# A nanobody against a Thiotrichaceae thioredoxin family protein

The binder, a nanobody, covered a largely helical surface of a thioredoxin family protein from Thiotrichaceae, where a phenylalanine and a methionine lay among charged side chains.

Target sequence: MTQVTFVKKKLENGDWCAKCNDVSARLEKDGTAGFIDRTVVADLADPKSEGIQLAEQYSMDRAPFFVVKDSETNSVEVFDVYFKFKRHMERFAKTA

Starting binder sequence: QVQLQESGGGLVQAGGSLRLSCVASGRDFELNYAVWFRQAPGKERKFVAAILGGRTAYAESVKGRFTISRDNAKNTVHLQMNSLKPEDTAVYYCHSMDSEREEYYWGKGTQVTVSS

Co-folded model of the target and the binder:
Amino acid sequence: MTQVTFVKKKLENGDWCAKCNDVSARLEKDGTAGFIDRTVVADLADPKSEGIQLAEQYSMDRAPFFVVKDSETNSVEVFDVYFKFKRHMERFAKTA
Amino acid sequence: QVQLQESGGGLVQAGGSLRLSCVASGRDFELNYAVWFRQAPGKERKFVAAILGGRTAYAESVKGRFTISRDNAKNTVHLQMNSLKPEDTAVYYCHSMDSEREEYYWGKGTQVTVSS
């Protein structure tokens, strides 16, 4: 079973990071937003925010990013490029 | 280069069923990602259902009634529409993308009309 978490960064001034806005808009236009199981926020004003914790856990210094967990294998893949996330989902989840 | 062609639309009574197909043709393109959108007259195009690899997602208004699926052997995506309602009346469009080339593909649409 695959779980997809989308992590967006919120700057200290309250704005979303520019790439976060771009990728979010792409998800909506592509009709792929429904493949996101959860969206979490890396809030720079709140070091305890879940997105900050995930960024630290996976050593991600860029946002937005996708965390793709496969509970069957306990594997985790992390993507900070939208089309690589999509390609992974296309190829990884295929069955014969 | 890549072309998407929808089929399976038509006129059906409320409560009935239709099965839409979207076939991709063209060089070296597998239809592993596909989205159905629909557009009623005078309205914006709206998301209906999507398939991405082995995962599916649905608009709330169609959950439990519509099923998206992929036929790997025929490079085809289907939308099985059951328990159709008059509000499902729209032109249904198939959409896909080649992520490597960043190219977007749209079919010309197929009309679905649900009478009461």
């Amino acid at each position: 079973m695959t779980q997809v978490t989308f992590v967006k960064k919120k700057l200290e001034n309250g704005d979303w990071c520019a790439k976060c806005n771009d990728v979010s808009a792409r998800l909506e236009k592509d009709g792929t937003a429904g493949f996101i199981d959860r969206t979490v926020v890396a809030d720079l004003a709140d070091p305890k925010s879940e997105g900050i914790q995930l960024a630290e856990q996976y050593s991600m210094d860029r946002a937005p990013f996708f965390v793709v967990k496969d509970s069957e294998t306990n594997s985790v893949e992390v993507f900070d490029v939208y089309f690589k996330f999509k390609r992974h989902m296309e190829r990884f989840a295929k069955t014969a | 280069q890549v072309q998407l062609q929808e089929s399976g639309g038509g006129l059906v009574q409320a409560g009935g069923s239709l099965r839409l197909s979207c076939v991709a043709s063209g060089r070296d393109f597998e239809l592993n990602y596909a989205v159905w959108f629909r557009q009623a007259p005078g309205k914006e195009r709206k998301f209906v259902a999507a398939i991405l690899g082995g995962r599916t997602a649905y608009a709330e208004s169609v959950k439990g009634r519509f099923t998206i699926s992929r036929d790997n052997a025929k490079n085809t995506v289907h939308l099985q529409m059951n328990s159709l309602k008059p509000e499902d009346t729209a032109v249904y469009y198939c959409h896909s993308m080649d992520s490597e080339r960043e190219e977007y593909y749209w079919g010309k649409g197929t009309q679905v009309t649900v009478s009461s």

All structures were modeled, and every binding effect was a prediction rather than a measurement. Each trial altered the template, meaning the best design so far, and its substitutions were carried forward only if it improved on that design. Numbering is sequential along each chain and follows no antibody scheme.

## Trial 1: L52->S and E100->M

L52 in CDR2 lay against target F35, K86, M89 and E90, and E100 in CDR3 against target R87. On this prediction, the pair would weaken binding. The variant could not be placed reliably. Lost nonpolar contact was a plausible cause, though the substitutions were not separated.

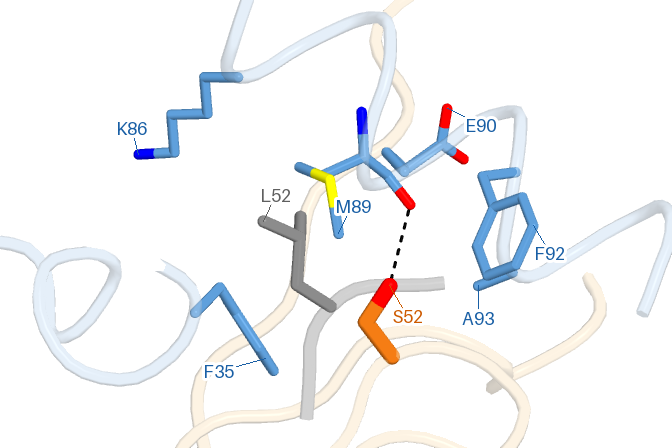
L52->S near target F35, K86, M89 and E90, with the old side chain gray, the new one orange and target residues blue. Each close-up shows one of several predicted models, with close polar atoms joined by dashes; the description keeps to bonds found in a majority of the models.

## Trial 2: V35->H and R55->Y

V35 in CDR1 touched target G31. R55 in CDR2 contacted target F35 and M89 and formed a salt bridge with D37. With both substitutions, the modeled complex seemed far more loosely bound. Its geometry was uncertain, but tyrosine could not have preserved the salt bridge.

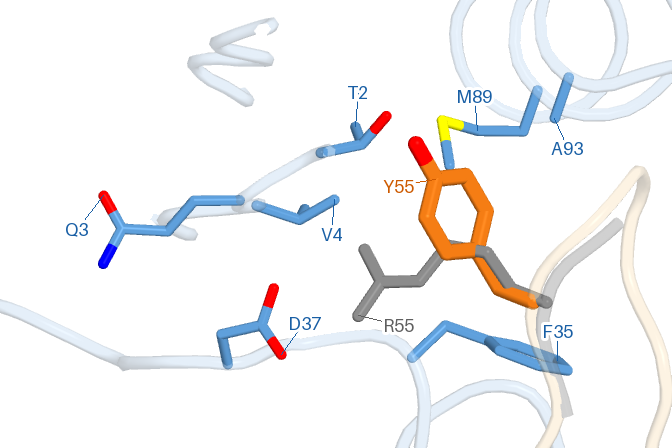
R55->Y overlaid on the template's pose, near target F35, D37 and M89.

## Trial 3: L52->V

This substitution shortened the leucine resting on target F35, K86, M89 and E90. The predicted verdict was a large loss, with no dependable pose. Valine is also nonpolar, so leucine's particular shape probably mattered.

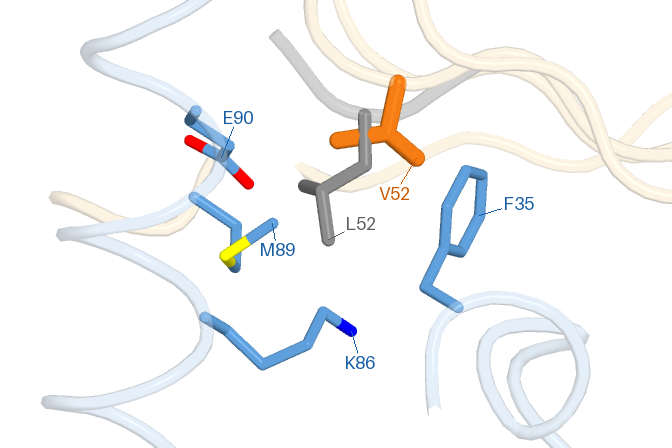
L52->V beside target F35, K86, M89 and E90.

## Trial 4: S99->R and E100->D

In CDR3, S99 grazed target F83, K86 and E90, while E100 leaned on target R87. The variant was predicted to be much less able to bind. No clear pose emerged, though arginine may have been unwelcome near the positive target residues K86 and R87.

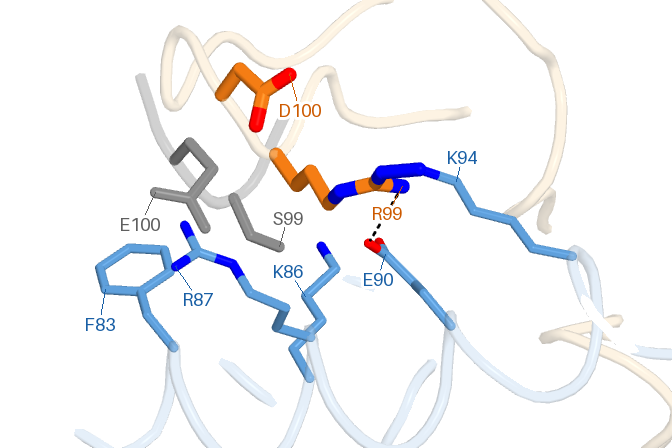
S99->R and E100->D near target F83, K86, R87 and E90.

## Trial 5: G53->T and Y104->N

G53 in CDR2 lightly touched target M89, E90 and A93, and Y104 in CDR3 hydrogen-bonded to target R26. Binding was expected to fall sharply relative to the template. The new contacts were unresolved, leaving either crowding at 53 or shortening at 104 as a possible cause.

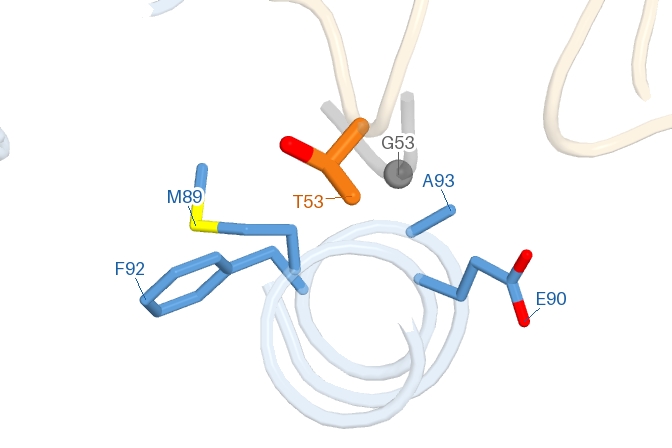
G53->T beside target M89, E90 and A93.

## Trial 6: L52->E and T56->K

L52 sat against target F35, K86, M89 and E90, while T56, also in CDR2, only brushed that phenylalanine. As modeled, the pair would make binding much weaker. Placement was uncertain, but a charge at 52 probably suited its nonpolar neighbors poorly.

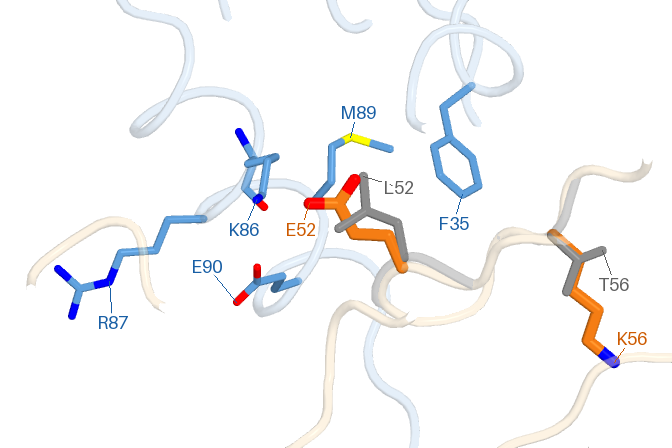
L52->E and T56->K overlaid on the template's pose, near target F35, K86 and M89.

## Trial 7: S99->Q and Y104->F

S99 skimmed target F83, K86 and E90, and Y104 hydrogen-bonded to target R26. With these substitutions, the computed complex seemed far looser and lacked a trustworthy pose. The missing tyrosine hydroxyl or the longer side chain at 99 could have been responsible.

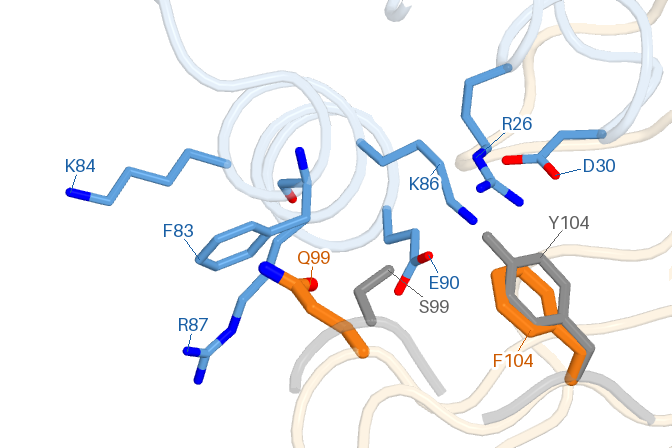
S99->Q and Y104->F superimposed on the template's pose, near target R26, F83, K86 and E90.

## Trial 8: G53->L and G54->L

Both CDR2 glycines lay just within reach of target A93, and G53 also approached target M89 and E90. The prediction was a heavy loss, without a settled pose. Two leucines may have crowded the helix or restricted the loop's backbone.

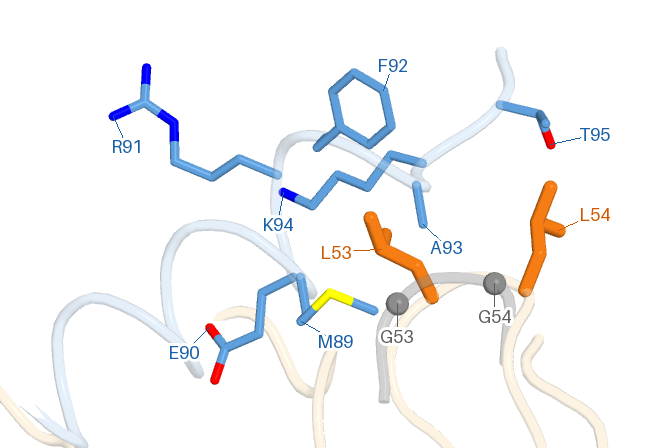
G53->L and G54->L overlaid on the template's pose, beside target M89, E90, F92 and A93.

## Trial 9: G54->D and Y104->H

G54 grazed target A93, and Y104 hydrogen-bonded to target R26. This variant was predicted to leave the binder far less able to bind. With no reliable structure, neither substitution could be singled out.

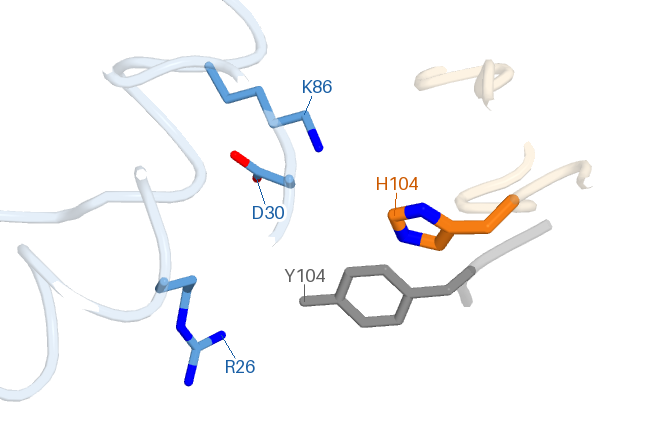
Y104->H near target R26, D30 and K86.

## Trial 10: M97->L and S99->L

In CDR3, M97 made marginal contact with target D30 and K86, as did S99 with target F83, K86 and E90. Binding was expected to drop far below the template's. The pose was unclear, although branched nonpolar side chains may have fitted this charged patch badly.

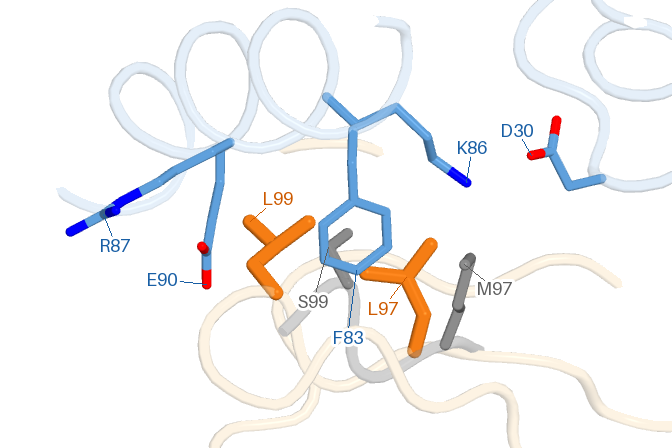
M97->L and S99->L near target D30, F83, K86 and E90.

## Trial 11: G53->F and E100->D

G53 brushed target M89, E90 and A93, and E100 rested on target R87. On this prediction, the pair would weaken binding greatly. Contacts could not be assigned, but there may have been too little room for a ring at 53.

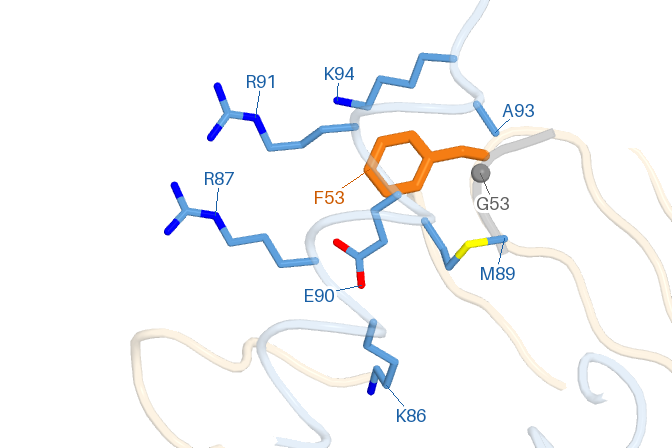
G53->F superimposed on the template's pose, near target M89, E90 and A93.

## Trial 12: Y33->S and T56->P

Y33 in CDR1 contacted target D30, T32, K86 and E90 and hydrogen-bonded to the D30 backbone. T56 skimmed target F35. With both replaced, the modeled complex seemed more loosely bound and its arrangement was doubtful. Serine may have sacrificed ring packing, or proline may have distorted CDR2.

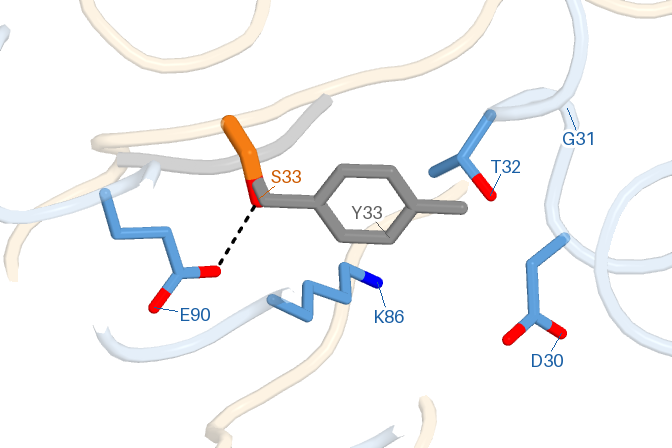
Y33->S among target D30, T32, K86 and E90.

## Trial 13: I51->P and Y104->V

I51 in CDR2 scarcely reached target F35, and Y104 hydrogen-bonded to target R26. The computed verdict was a large loss, with no credible pose. Proline, which lacks a backbone NH, may have disrupted the base of CDR2, but it was not tested alone.

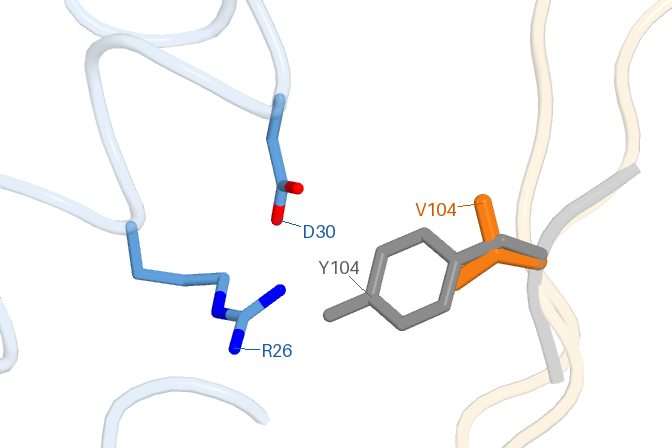
Y104->V overlaid on the template's pose, near target R26 and D30.

## Trial 14: Y104->I

Only the tyrosine bonded to target R26 was replaced. The binder was predicted to be less able to bind, and it could not be positioned with confidence. Isoleucine's side chain cannot hydrogen-bond, suggesting that the contact helped in this template.

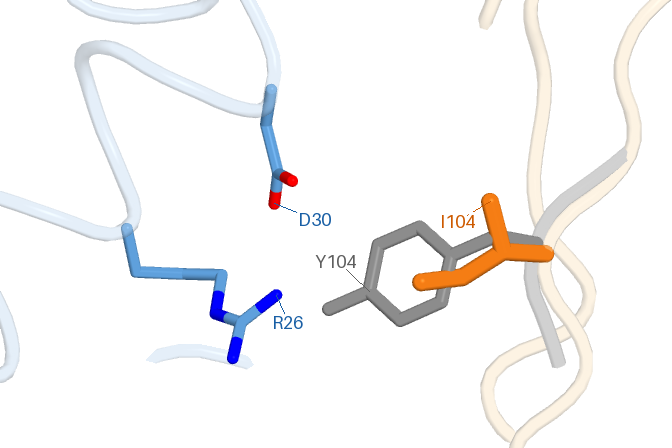
Y104->I superimposed on the template's pose, near target R26 and D30.

## Trial 15: I51->F

I51 had only glancing contact with target F35. With phenylalanine there, binding was expected to increase, and the variant became the template. F51 still only grazed target F35, and binder L52 lost its packing against target K86, so the contacts did not explain the gain.

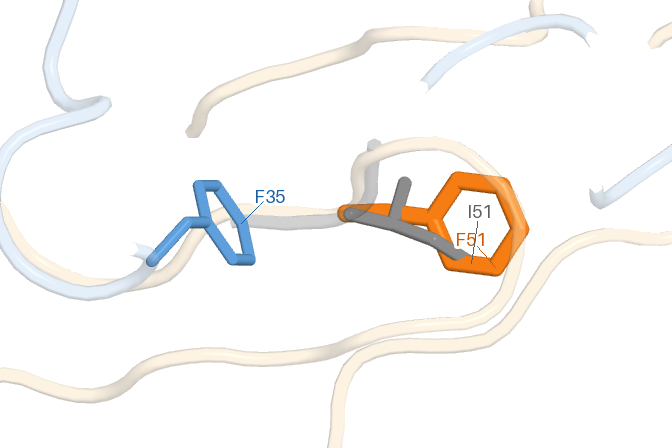
I51->F beside target F35.

## Trial 16: F51->I and G53->R

F51, at the edge of target F35, reverted to isoleucine, and arginine replaced the glycine near target M89, E90 and A93. As modeled, this would make binding much weaker. No firm pose resulted. The reversion undid a predicted gain, and bulk at 53 probably added to the cost.

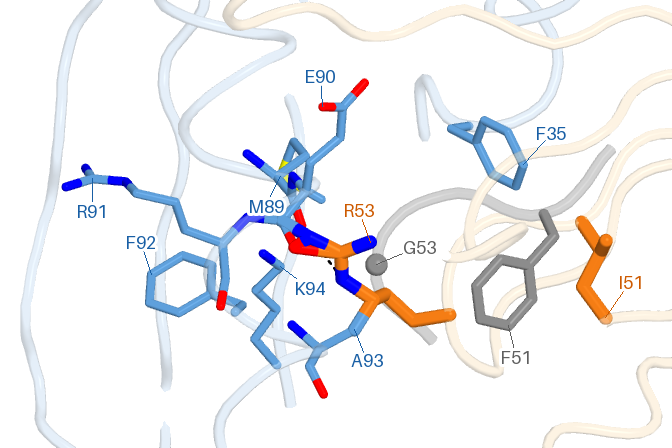
F51->I and G53->R near target F35, M89, E90 and A93.

## Trial 17: Y33->F and G54->D

Y33 hydrogen-bonded to the backbone of target D30 and lay against target T32, K86 and E90. G54 brushed target A93. With the pair, the modeled complex seemed far more tightly bound, and both substitutions were kept.

F33 lost the hydrogen bond but stayed against target K86 and E90, while D54 met target F92. Elsewhere, binder V35 gained contact with target G31, binder M97 with target D30, and binder R55 hydrogen-bonded to the target F35 backbone. The interface may have settled more closely, though neither substitution could be credited alone.

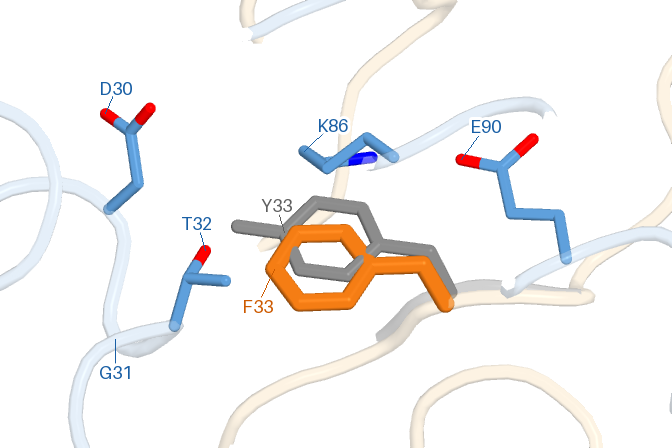
Y33->F among target D30, T32, K86 and E90.

## Trial 18: A57->H and Y104->V

A57 in CDR2 rested on target G34 and F35. Y104 hydrogen-bonded to target R26 and touched target F83. The variant was predicted to be better able to bind and became the template.

H57 kept alanine's partners, V104 hardly reached target R26, and binder H95 gained a hydrogen bond to the target D30 backbone. That bond or the larger side chain at 57 may have offset the tyrosine's lost contacts.

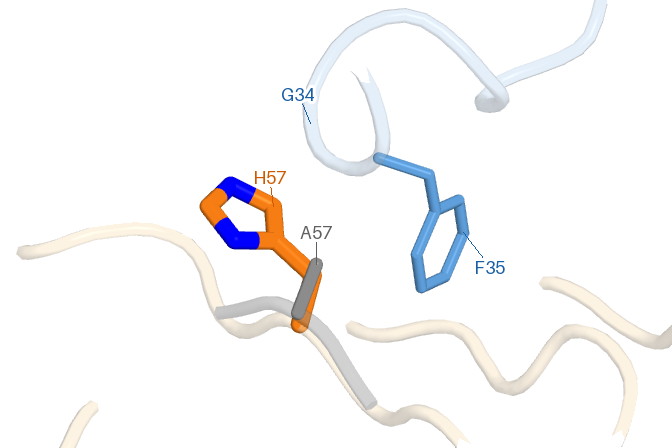
A57->H beside target G34 and F35.

## Trial 19: G53->Y

G53 lightly touched target M89, E90 and A93. With tyrosine there, binding was expected to decrease steeply relative to the template, and no reliable pose was found. Like the paired trials at 53, this suggested a need for glycine's small size or backbone freedom.

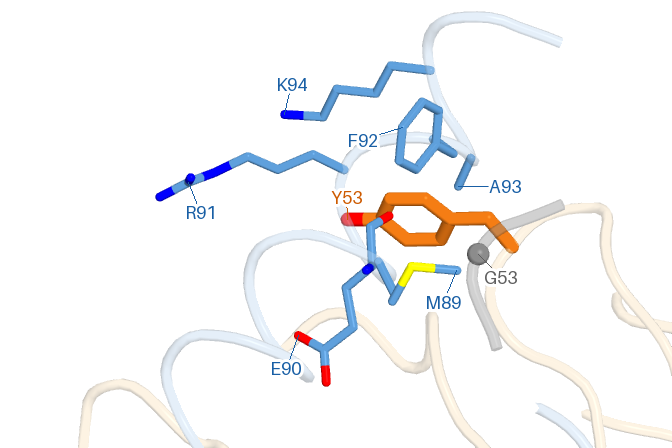
G53->Y overlaid on the template's pose, near target M89, E90, F92 and A93.

## The best design and what the target wanted

The best design came from trial 18 and carried Y33->F, I51->F, G54->D, A57->H and Y104->V. It was predicted to bind far better than the start, with a confidently modeled interface.

Final binder sequence: QVQLQESGGGLVQAGGSLRLSCVASGRDFELNFAVWFRQAPGKERKFVAAFLGDRTHYAESVKGRFTISRDNAKNTVHLQMNSLKPEDTAVYYCHSMDSEREEVYWGKGTQVTVSS

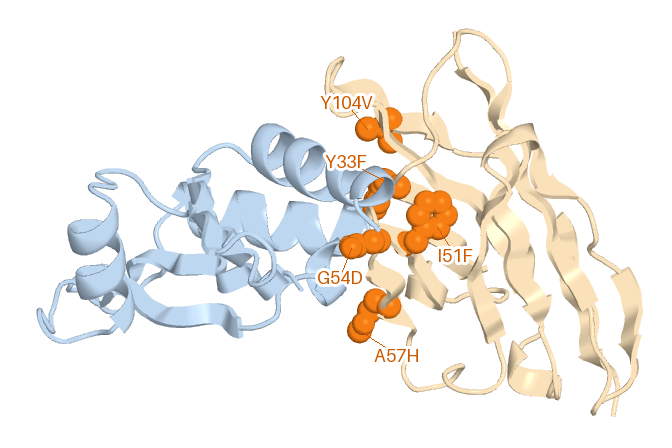
The final complex, with the target pale blue, the binder pale orange and side chains that differ from the start as orange spheres.

The predictions favored covering target F35 with binder A50, L52, R55 and H57. Leucine at 52 also reached target M89, and arginine at 55 paired with target D37. An aromatic ring at binder 33 suited target K86 and E90, whose long side chains offer nonpolar surface, while the binder's small, polar S99 hydrogen-bonded to both. Binder F37, H95 and M97 met target D30.

In the binder, phenylalanine was favored over isoleucine at 51, whereas F33 with D54, and H57 with V104, were supported only as pairs. D54 and V104 had each also appeared in a losing combination. The predictions argued against replacing G53 or L52 and, from paired trials only, against enlarging S99, removing R55's charge or putting proline in CDR2.